The binder covers a surface of an ACT domain-containing protein from Bacillus where a helix lies beside the exposed edge of a β-sheet. The helix and edge strand form a largely hydrophobic patch, while the adjoining sheet face mixes polar, charged and aromatic side chains. The binder, a 72-residue miniprotein, lays its first helix along the patch and pairs its first strand with the sheet edge. All structures and binding effects here are computed estimates, and none has been tested by experiment.

Target sequence: MSEIFKTNIFCSSPINQIKVKKKEIDTMFPMPIFDQIVKEKIKVDFVHISVEEVLFSVENEKLAKAITIIEQLDYIPEINPGCIKVTIEGEAEFSGVPGIVAQVSSALWKQGVQILQAADSYKTIWVLIKEEDRKVAVDALWEAFNELNRFCREINKDKLSAVPC

Starting binder: EEEELKKKLKALFKILELLKKKGGPYKLTLSLDMESGDISLIFEEGVTKEEEEKYYKIFDEALRESLELEEQ

Predicted starting complex, target first:
Amino acid sequence: MSEIFKTNIFCSSPINQIKVKKKEIDTMFPMPIFDQIVKEKIKVDFVHISVEEVLFSVENEKLAKAITIIEQLDYIPEINPGCIKVTIEGEAEFSGVPGIVAQVSSALWKQGVQILQAADSYKTIWVLIKEEDRKVAVDALWEAFNELNRFCREINKDKLSAVPC
Amino acid sequence: EEEELKKKLKALFKILELLKKKGGPYKLTLSLDMESGDISLIFEEGVTKEEEEKYYKIFDEALRESLELEEQ
């Protein structure tokens, strides 16, 4: 009996979300920040970049140094400490499942878990949450995927036509 | 490695620049997962499905152009 959704859920070690907003006239944003981050050998993850702001996460040991860099460049960082990145990795592309990201978001929201950052790609969904929500979030995600597997089995009774992976 | 981060950020900025030229004033967020190297699009609330498709077409074009620059 194969699952239509075969997934794994991974949690990172503790990390801290940093948000930096662009200044009014700031043609180099955000490269000076990352140039210094690289020089100081600060590992970053979960990098979100838009025209107006960047988000990225750093480990506890590097947080103070990252803040110093940002403030020395005359930015005001917004910090959300005590986070984890939860990675949901499937065997097949998630794009073939209607509303998968919405269902993940709904499952977490129903349990009172605030999603601080989210992204998705071909086989993977990432969410950033508070570390204190780890167990509730992981349990909610597994329950959501168990329900999705049951739903997909019911509408794909003729599984022989389904994409194998 | 630090050079991989810089390469990926440069590609992201190129993609953002192209999206701005083709996509108008809509705010988009590009996400980079450092572990996998995956880049994805994040749309603001209120973006229609038609607009998402337009932006994905622009994104595909920008990504292809960015990869060609990287090969040089």
């Amino acid at each position: 009996m194969s699952e239509i959704f075969k997934t794994n859920i991974f949690c990172s070690s503790p990390i801290n979300q940093i948000k930096v907003k662009k200044k009014e006239i700031d043609t180099m944003f955000p490269m000076p920040i990352f140039d210094q981050i690289v020089k100081e050998k600060i590992k970053v993850d979960f990098v979100h970049i838009s025209v107006e702001e960047v988000l990225f996460s750093v480990e506890n040991e590097k947080l103070a140094k990252a803040i110093t860099i940002i403030e020395q460049l005359d930015y005001i960082p917004e910090i959300n400490p005590g986070c984890i990145k939860v990675t949901i990795e499937g065997e097949a592309e998630f794009s073939g499942v209607p509303g998968i990201v919405a269902q993940v978001s709904s499952a977490l929201w129903k349990q009172g878990v605030q999603i601080l950052q989210a992204a998705d790609s071909y086989k993977t969904i990432w969410v950033l949450i508070k570390e204190e929500d780890r167990k509730v979030a992981v349990d909610a995600l597994w329950e959501a995927f168990n329900e999705l597997n049951r739903f997909c089995r019911e509408i794909n009774k003729d599984k022989l036509s389904a994409v194998p992976c | 490695e630090e050079e991989e981060l810089k390469k990926k950020l440069k590609a992201l900025f190129k993609i953002l620049e192209l999206l701005k030229k083709k996509g108008g004033p809509y705010k988009l967020t590009l996400s980079l997962d450092m572990e996998s190297g995956d880049i994805s699009l994040i749309f603001e609330e209120g973006v229609t499905k038609e607009e998402e498709e337009k932006y994905y077409k622009i994104f595909d074009e920008a990504l292809r152009e960015s990869l060609e620059l990287e090969e040089q």

The first step makes two changes, Asp33Tyr and Ser40Arg. On the binder's first strand, Asp33 forms a salt bridge with target Lys85 and hydrogen bonds to Trp126, despite lying near the like-charged Asp45. On the second strand, Ser40 hydrogen bonds to the backbone of target Asp120. The pair scores below the starting design, and the model cannot place the binder reliably. Larger side chains may fit poorly at these polar sites, but the two effects cannot be separated.

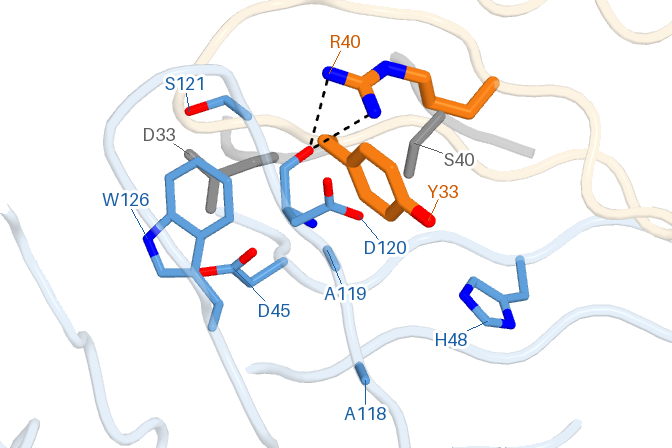
Asp33Tyr and Ser40Arg near target Asp45, Asp120 and Trp126, with old side chains in gray, new ones in orange and target residues in blue. Throughout, dashed lines are the polar contacts of just the one model drawn; the text counts only contacts that most of the models share.

Asp33Gly alone removes the side chain that meets target Lys85 and Trp126. This design is predicted to bind more weakly, again with an uncertain placement. Since glycine adds no bulk, the aspartate's polar bonds probably matter, although glycine may also loosen the strand.

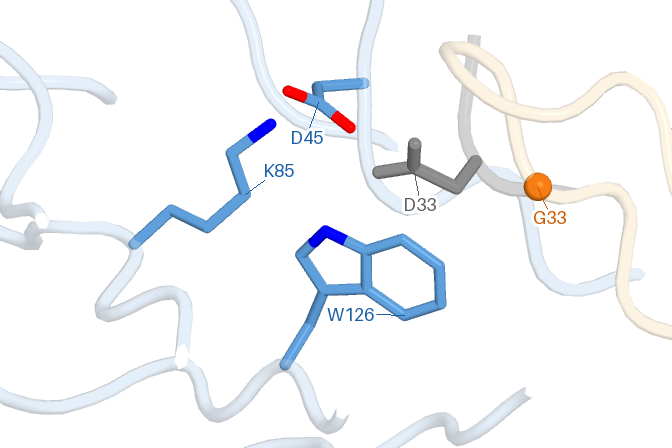
Asp33Gly beside target Asp45, Lys85 and Trp126.

Asp38Leu alters a second-strand residue resting against target Ser121 and Trp126. The score is essentially unchanged. Leucine keeps only the tryptophan contact, so the charge here seems dispensable.

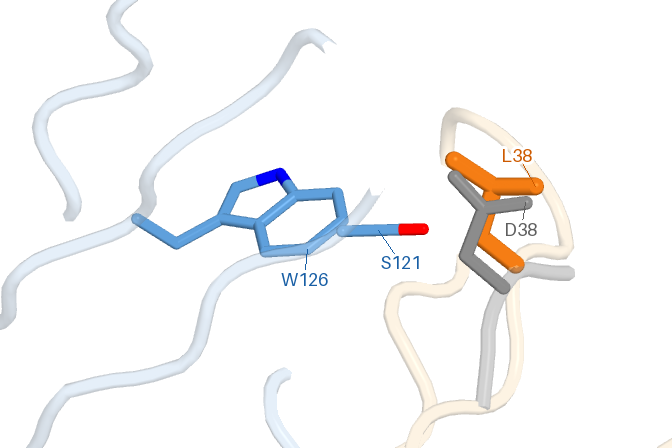
Asp38Leu with target Ser121 and Trp126.

At the start of the binder's first helix, Glu2Tyr replaces a salt bridge partner of target Lys41. It scores level with the starting design. The tyrosine lies against Val38 and Lys41 and hydrogen bonds to the lysine's backbone, apparently an even trade.

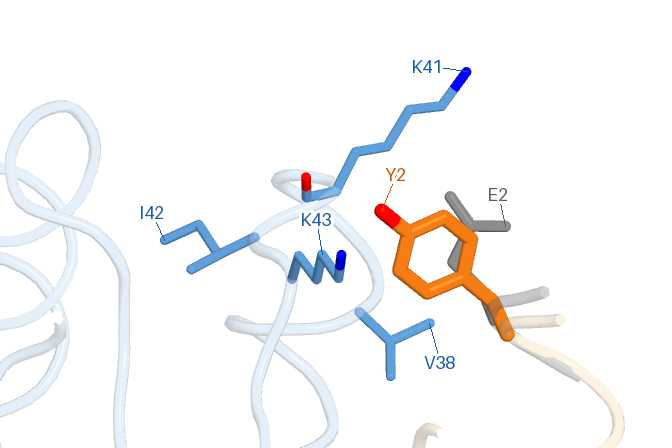
Glu2Tyr near target Val38 and Lys41.

Further along that helix, Leu9Met changes a residue that meets target Phe34. Predicted binding stays about the same. Methionine, similar in size and also hydrophobic, keeps that contact.

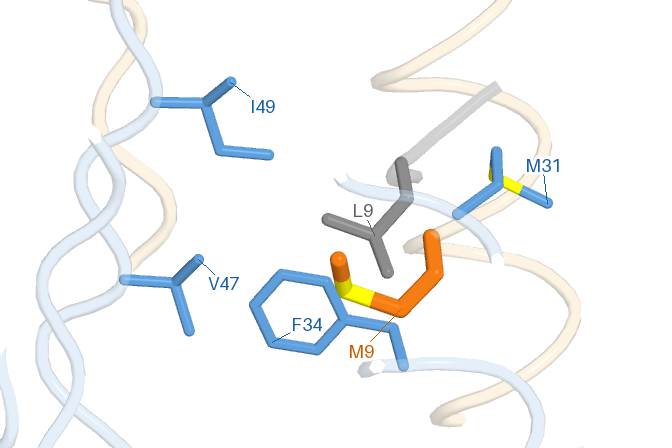
Leu9Met among target Met31, Phe34, Val47 and Ile49.

The next step combines Glu2Met, again giving up the salt bridge to target Lys41, with Ser36Tyr, at a loop position that only grazes target Trp126. The design scores far above the start and becomes the running best, carrying both changes forward. Met2 lies against target Val38, Lys41 and Ile42. Tyr36 spreads over Thr87, Glu89, Thr124 and Trp126 and hydrogen bonds to Glu89. Binder Leu32 also gains a backbone hydrogen bond to target Phe46 and side-chain contact with Val47, while binder Leu16 eases away from Ile49. A ring with a hydroxyl plausibly suits this partly polar sheet face, as methionine suits the greasy helix end, but neither change is tested alone.

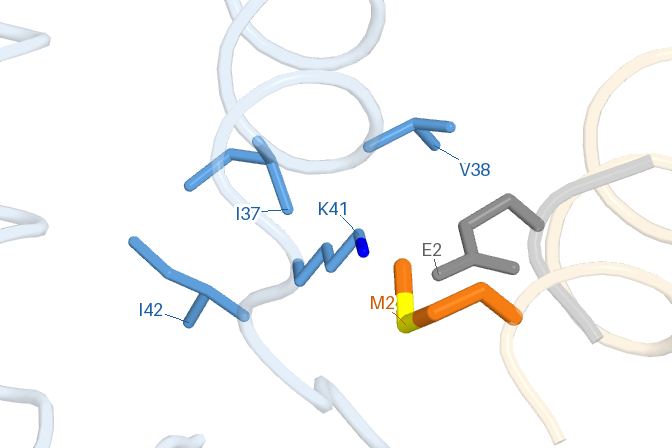
Glu2Met among target Ile37, Val38, Lys41 and Ile42.

Phe13Met replaces a ring in the binder's first helix that sits against target Pro30, Met31, Phe34 and Ile49. It scores below the running best. Methionine no longer reaches Phe34, and binder Lys6 and Leu32 lose their side-chain contacts with target Val38 and Val47. In this design, the ring may help to seat the helix.

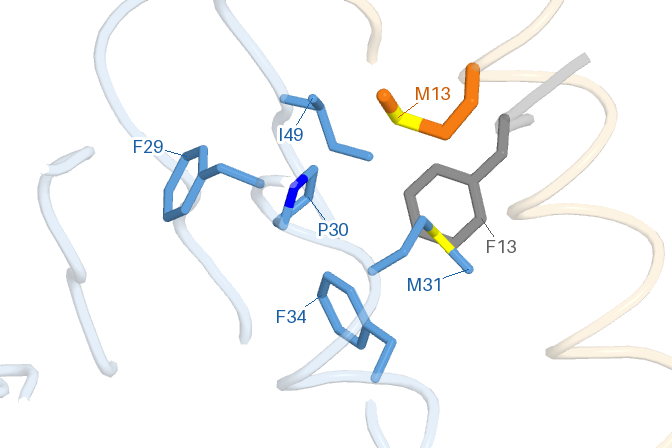
Phe13Met near target Pro30, Met31, Phe34 and Ile49.

About a turn along, Leu16Phe enlarges a residue that now only brushes target Pro30 and Ile49. The design is predicted to bind more tightly and takes over as the running best. Phe16 lies along Ile49, Ser50 and Val51 of the target's edge strand, and binder Leu12 gains contact with Val47. The ring probably fills space that leucine leaves open.

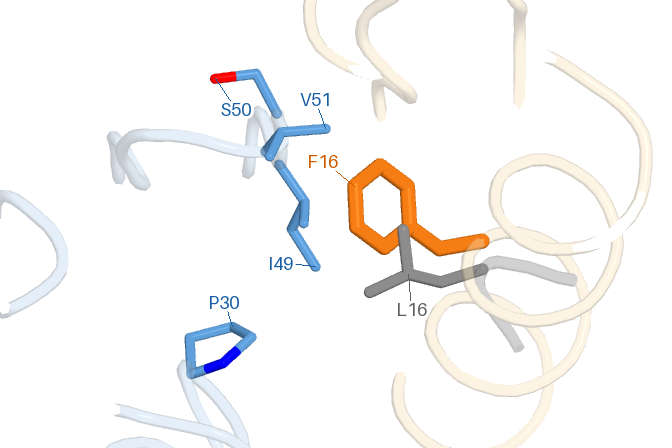
Leu16Phe beside target Pro30, Ile49, Ser50 and Val51.

In the loop between the binder's strands, Glu35Leu removes a salt bridge to target Lys85. The score hardly moves. Leucine meets target Thr87, while binder Tyr36 loses touch with Thr87 and Trp126, so gains and losses may cancel.

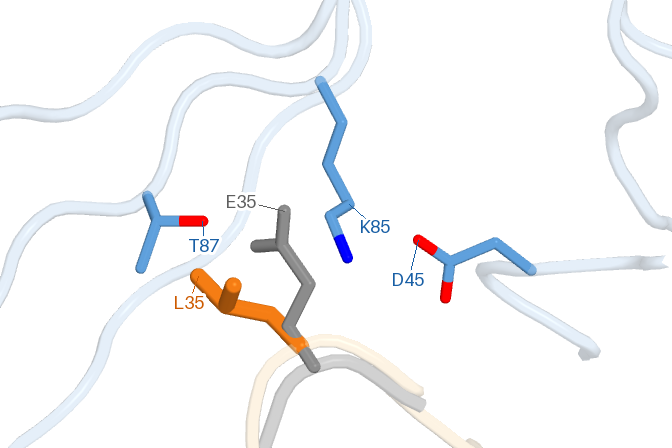
Glu35Leu near target Asp45, Lys85 and Thr87.

Phe13Met returns, now with Phe16 in place and the old ring still touching target Pro30, Met31, Phe34 and Ile49. This time it scores on a par with the running best. Methionine keeps Phe34 and gives up Ile49, and binder Leu9 reaches target Val47. Phe16 may cover Ile49 well enough to compensate, which would make the cost of this change depend on its neighbors. Phe13 stays.

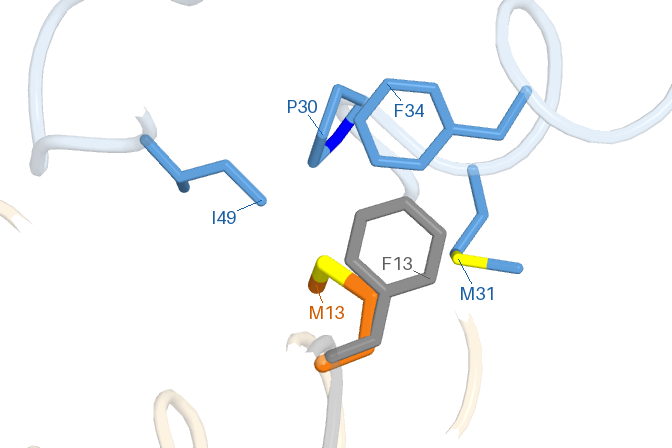
Phe13Met with target Pro30, Met31, Phe34 and Ile49.

Thr29Ser takes a methyl group from a first-strand residue lying against target His48. Predicted binding is unchanged. Serine hydrogen bonds to His48 and touches Ser50, so either small hydroxyl side chain seems to serve.

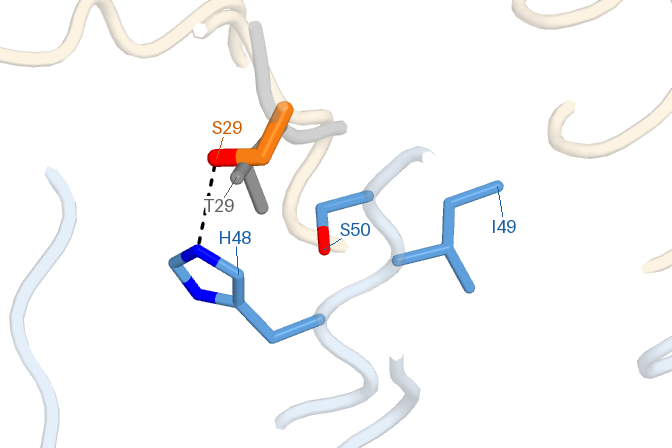
Thr29Ser beside target His48, Ile49 and Ser50.

In the loop before that strand, Pro25Trp changes a residue resting on target Val51. It scores about the same as the running best. Tryptophan covers Ser50 and Val51, but binder Phe16 loses Val51, suggesting that the two rings compete for this surface.

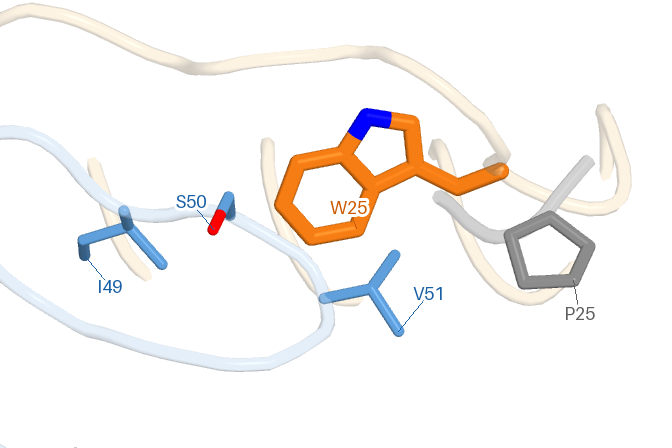
Pro25Trp near target Ile49, Ser50 and Val51.

Leu9Phe puts a ring at the helix position facing target Phe34. This design is predicted to bind far more weakly. The ring touches more of the target, adding Val38 and Val44, while binder Met2 loses target Ile42. Given that flexible methionine is tolerated here, the likely trouble is a broad, rigid side chain wedging into an already snug site.

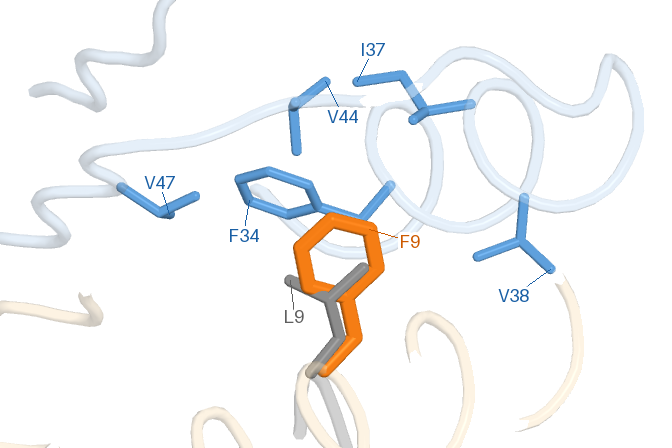
Leu9Phe among target Phe34, Ile37, Val38, Val44 and Val47.

Leu32Trp alters the strand residue whose backbone hydrogen bonds to target Phe46 and Val47 and whose side chain meets Val47. The score holds roughly steady. Tryptophan keeps both interactions with Val47 but loses the bond to Phe46. The binder's helix seems to adjust around it: Leu5, Leu9 and Phe13 gain target Val38, Val44 and Met28 respectively, while Leu12 loses Val47 and Ile49, and Phe13 loses Phe34.

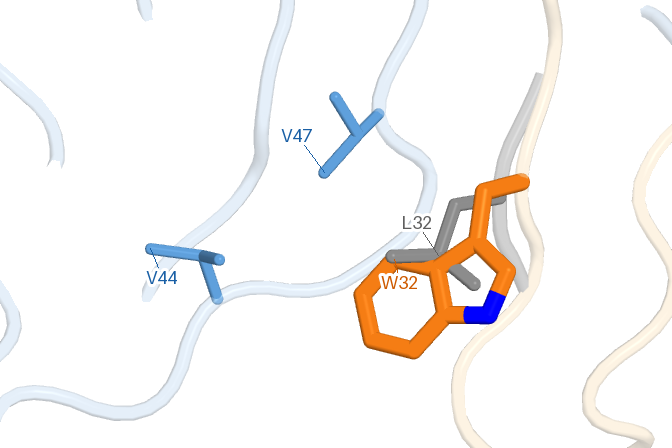
Leu32Trp beside target Val44 and Val47.

Lys20Arg swaps one positive residue for another late in the first helix, where lysine makes no lasting contact with the target. The two designs score alike. Arginine does not engage the target either.

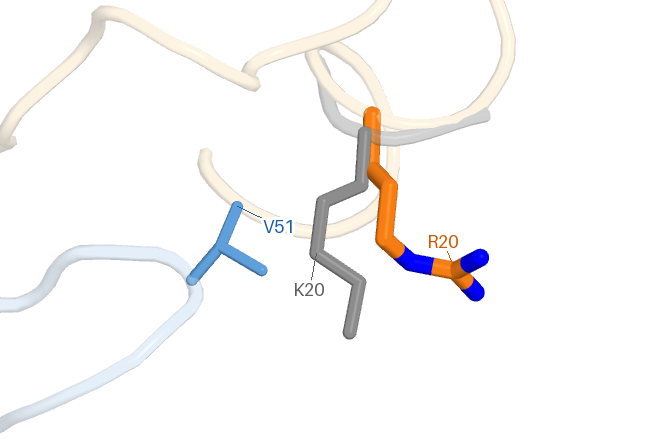
Lys20Arg, with target Val51 nearby.

Pro25Ala returns to the loop proline that leans on target Val51. It scores above the running best and is carried forward. Alanine only skims Val51, so the contacts do not explain the gain. The loop may settle more easily with a small, less constrained residue, a benefit that tryptophan's bulk could offset.

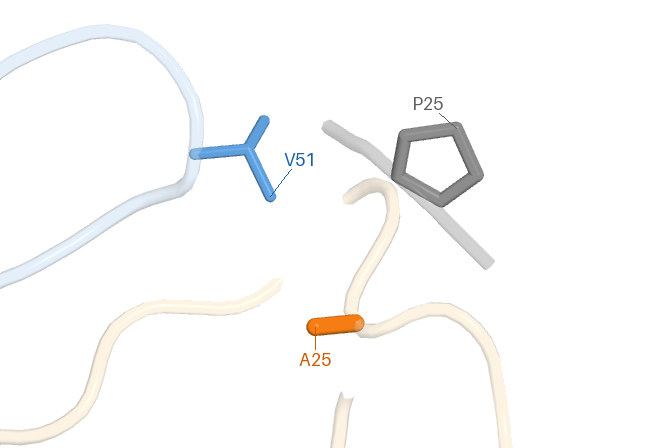
Pro25Ala near target Val51, with the old binder laid onto the new pose.

Next door, Tyr26Ser removes a ring that has no consistent contact with the target. There is no appreciable change in predicted binding. Serine comes just within reach of target Val51, apparently too lightly to matter.

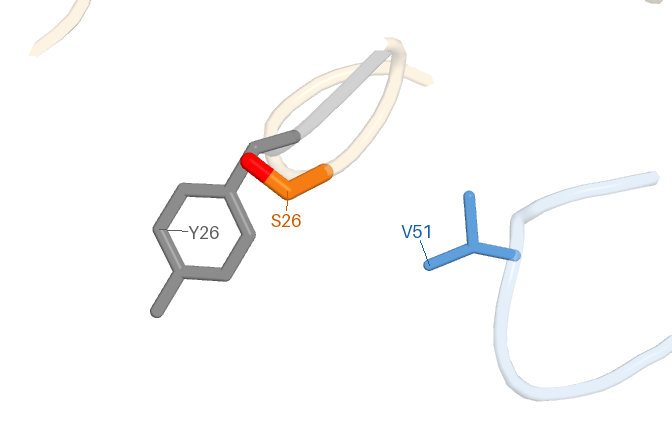
Tyr26Ser near target Val51.

Phe43Ile changes a second-strand residue that also stays clear of the target. It scores level with the running best. Isoleucine likewise makes no regular contact, and as a hydrophobic residue suited to strands it presumably preserves the binder's fold.

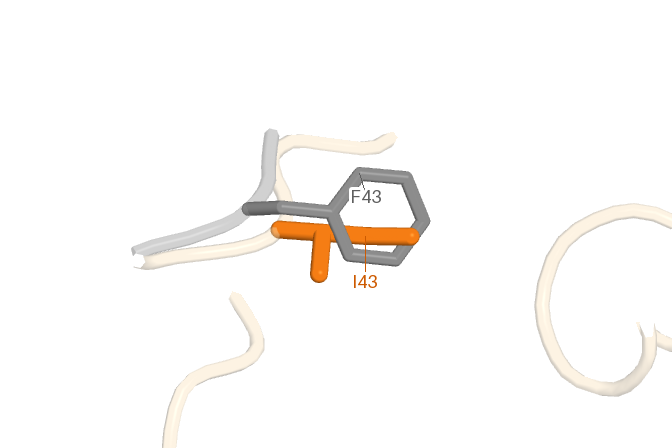
Phe43Ile, with no target residue close enough to be drawn.

Leu32Val shortens the side chain against target Val47, at the position whose backbone pairs with Phe46 and Val47. The design scores far below the running best. Valine still touches and hydrogen bonds to Val47 but loses the bond to Phe46. Tryptophan loses that bond too without penalty, so the contacts alone do not account for the drop. More likely, the short, branched valine underfills the space where the binder's helix and strand meet the target.

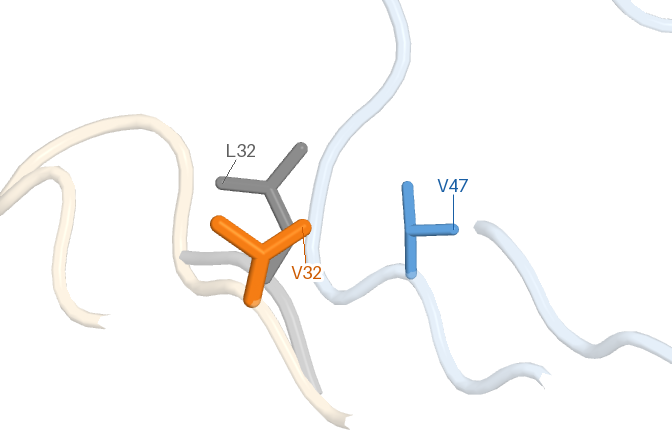
Leu32Val beside target Val47.

The best design overall carries Glu2Met, Leu16Phe, Pro25Ala and Ser36Tyr. It is predicted to bind far more tightly than the starting design, and its interface is modeled with confidence.

Final binder: EMEELKKKLKALFKIFELLKKKGGAYKLTLSLDMEYGDISLIFEEGVTKEEEEKYYKIFDEALRESLELEEQ

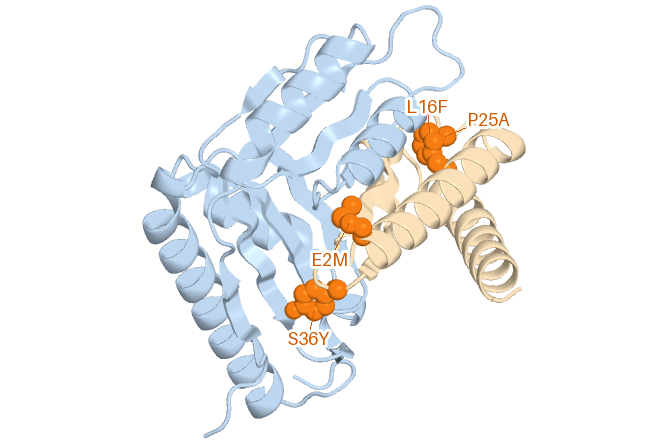
The final complex, with the target in pale blue, the binder in pale orange and the side chains that differ from the start as orange spheres.

For this target, the predictions favor a hydrophobic helix face of well-matched side chains. Binder position 9 needs leucine or methionine against target Phe34, and phenylalanine should be avoided there. Position 16 does better with phenylalanine along target Ile49 to Val51. Phenylalanine is also the safer choice at 13, against target Pro30, Met31, Phe34 and Ile49, with methionine tolerated once Phe16 is present.

The favored designs also pair the backbone of binder residues 30 and 32 with the target's edge strand at Phe46, Val47 and Ile49. Position 32 accepts leucine or tryptophan, but valine should be avoided. On the sheet face, binder Asp33 is best kept for target Lys85 and Trp126, and the combination of Tyr33 with Arg40 is disfavored. The large predicted gain comes from Met2, near target Val38 and Ile42, together with Tyr36, over Glu89 and Trp126, so these are best kept as a pair. In the loop at 25, alanine is preferred to proline or tryptophan. The changes tried at 20, 26, 29, 35, 38 and 43 make little difference, and across the interface the predictions reward a side chain's fit more than how much of the target it touches.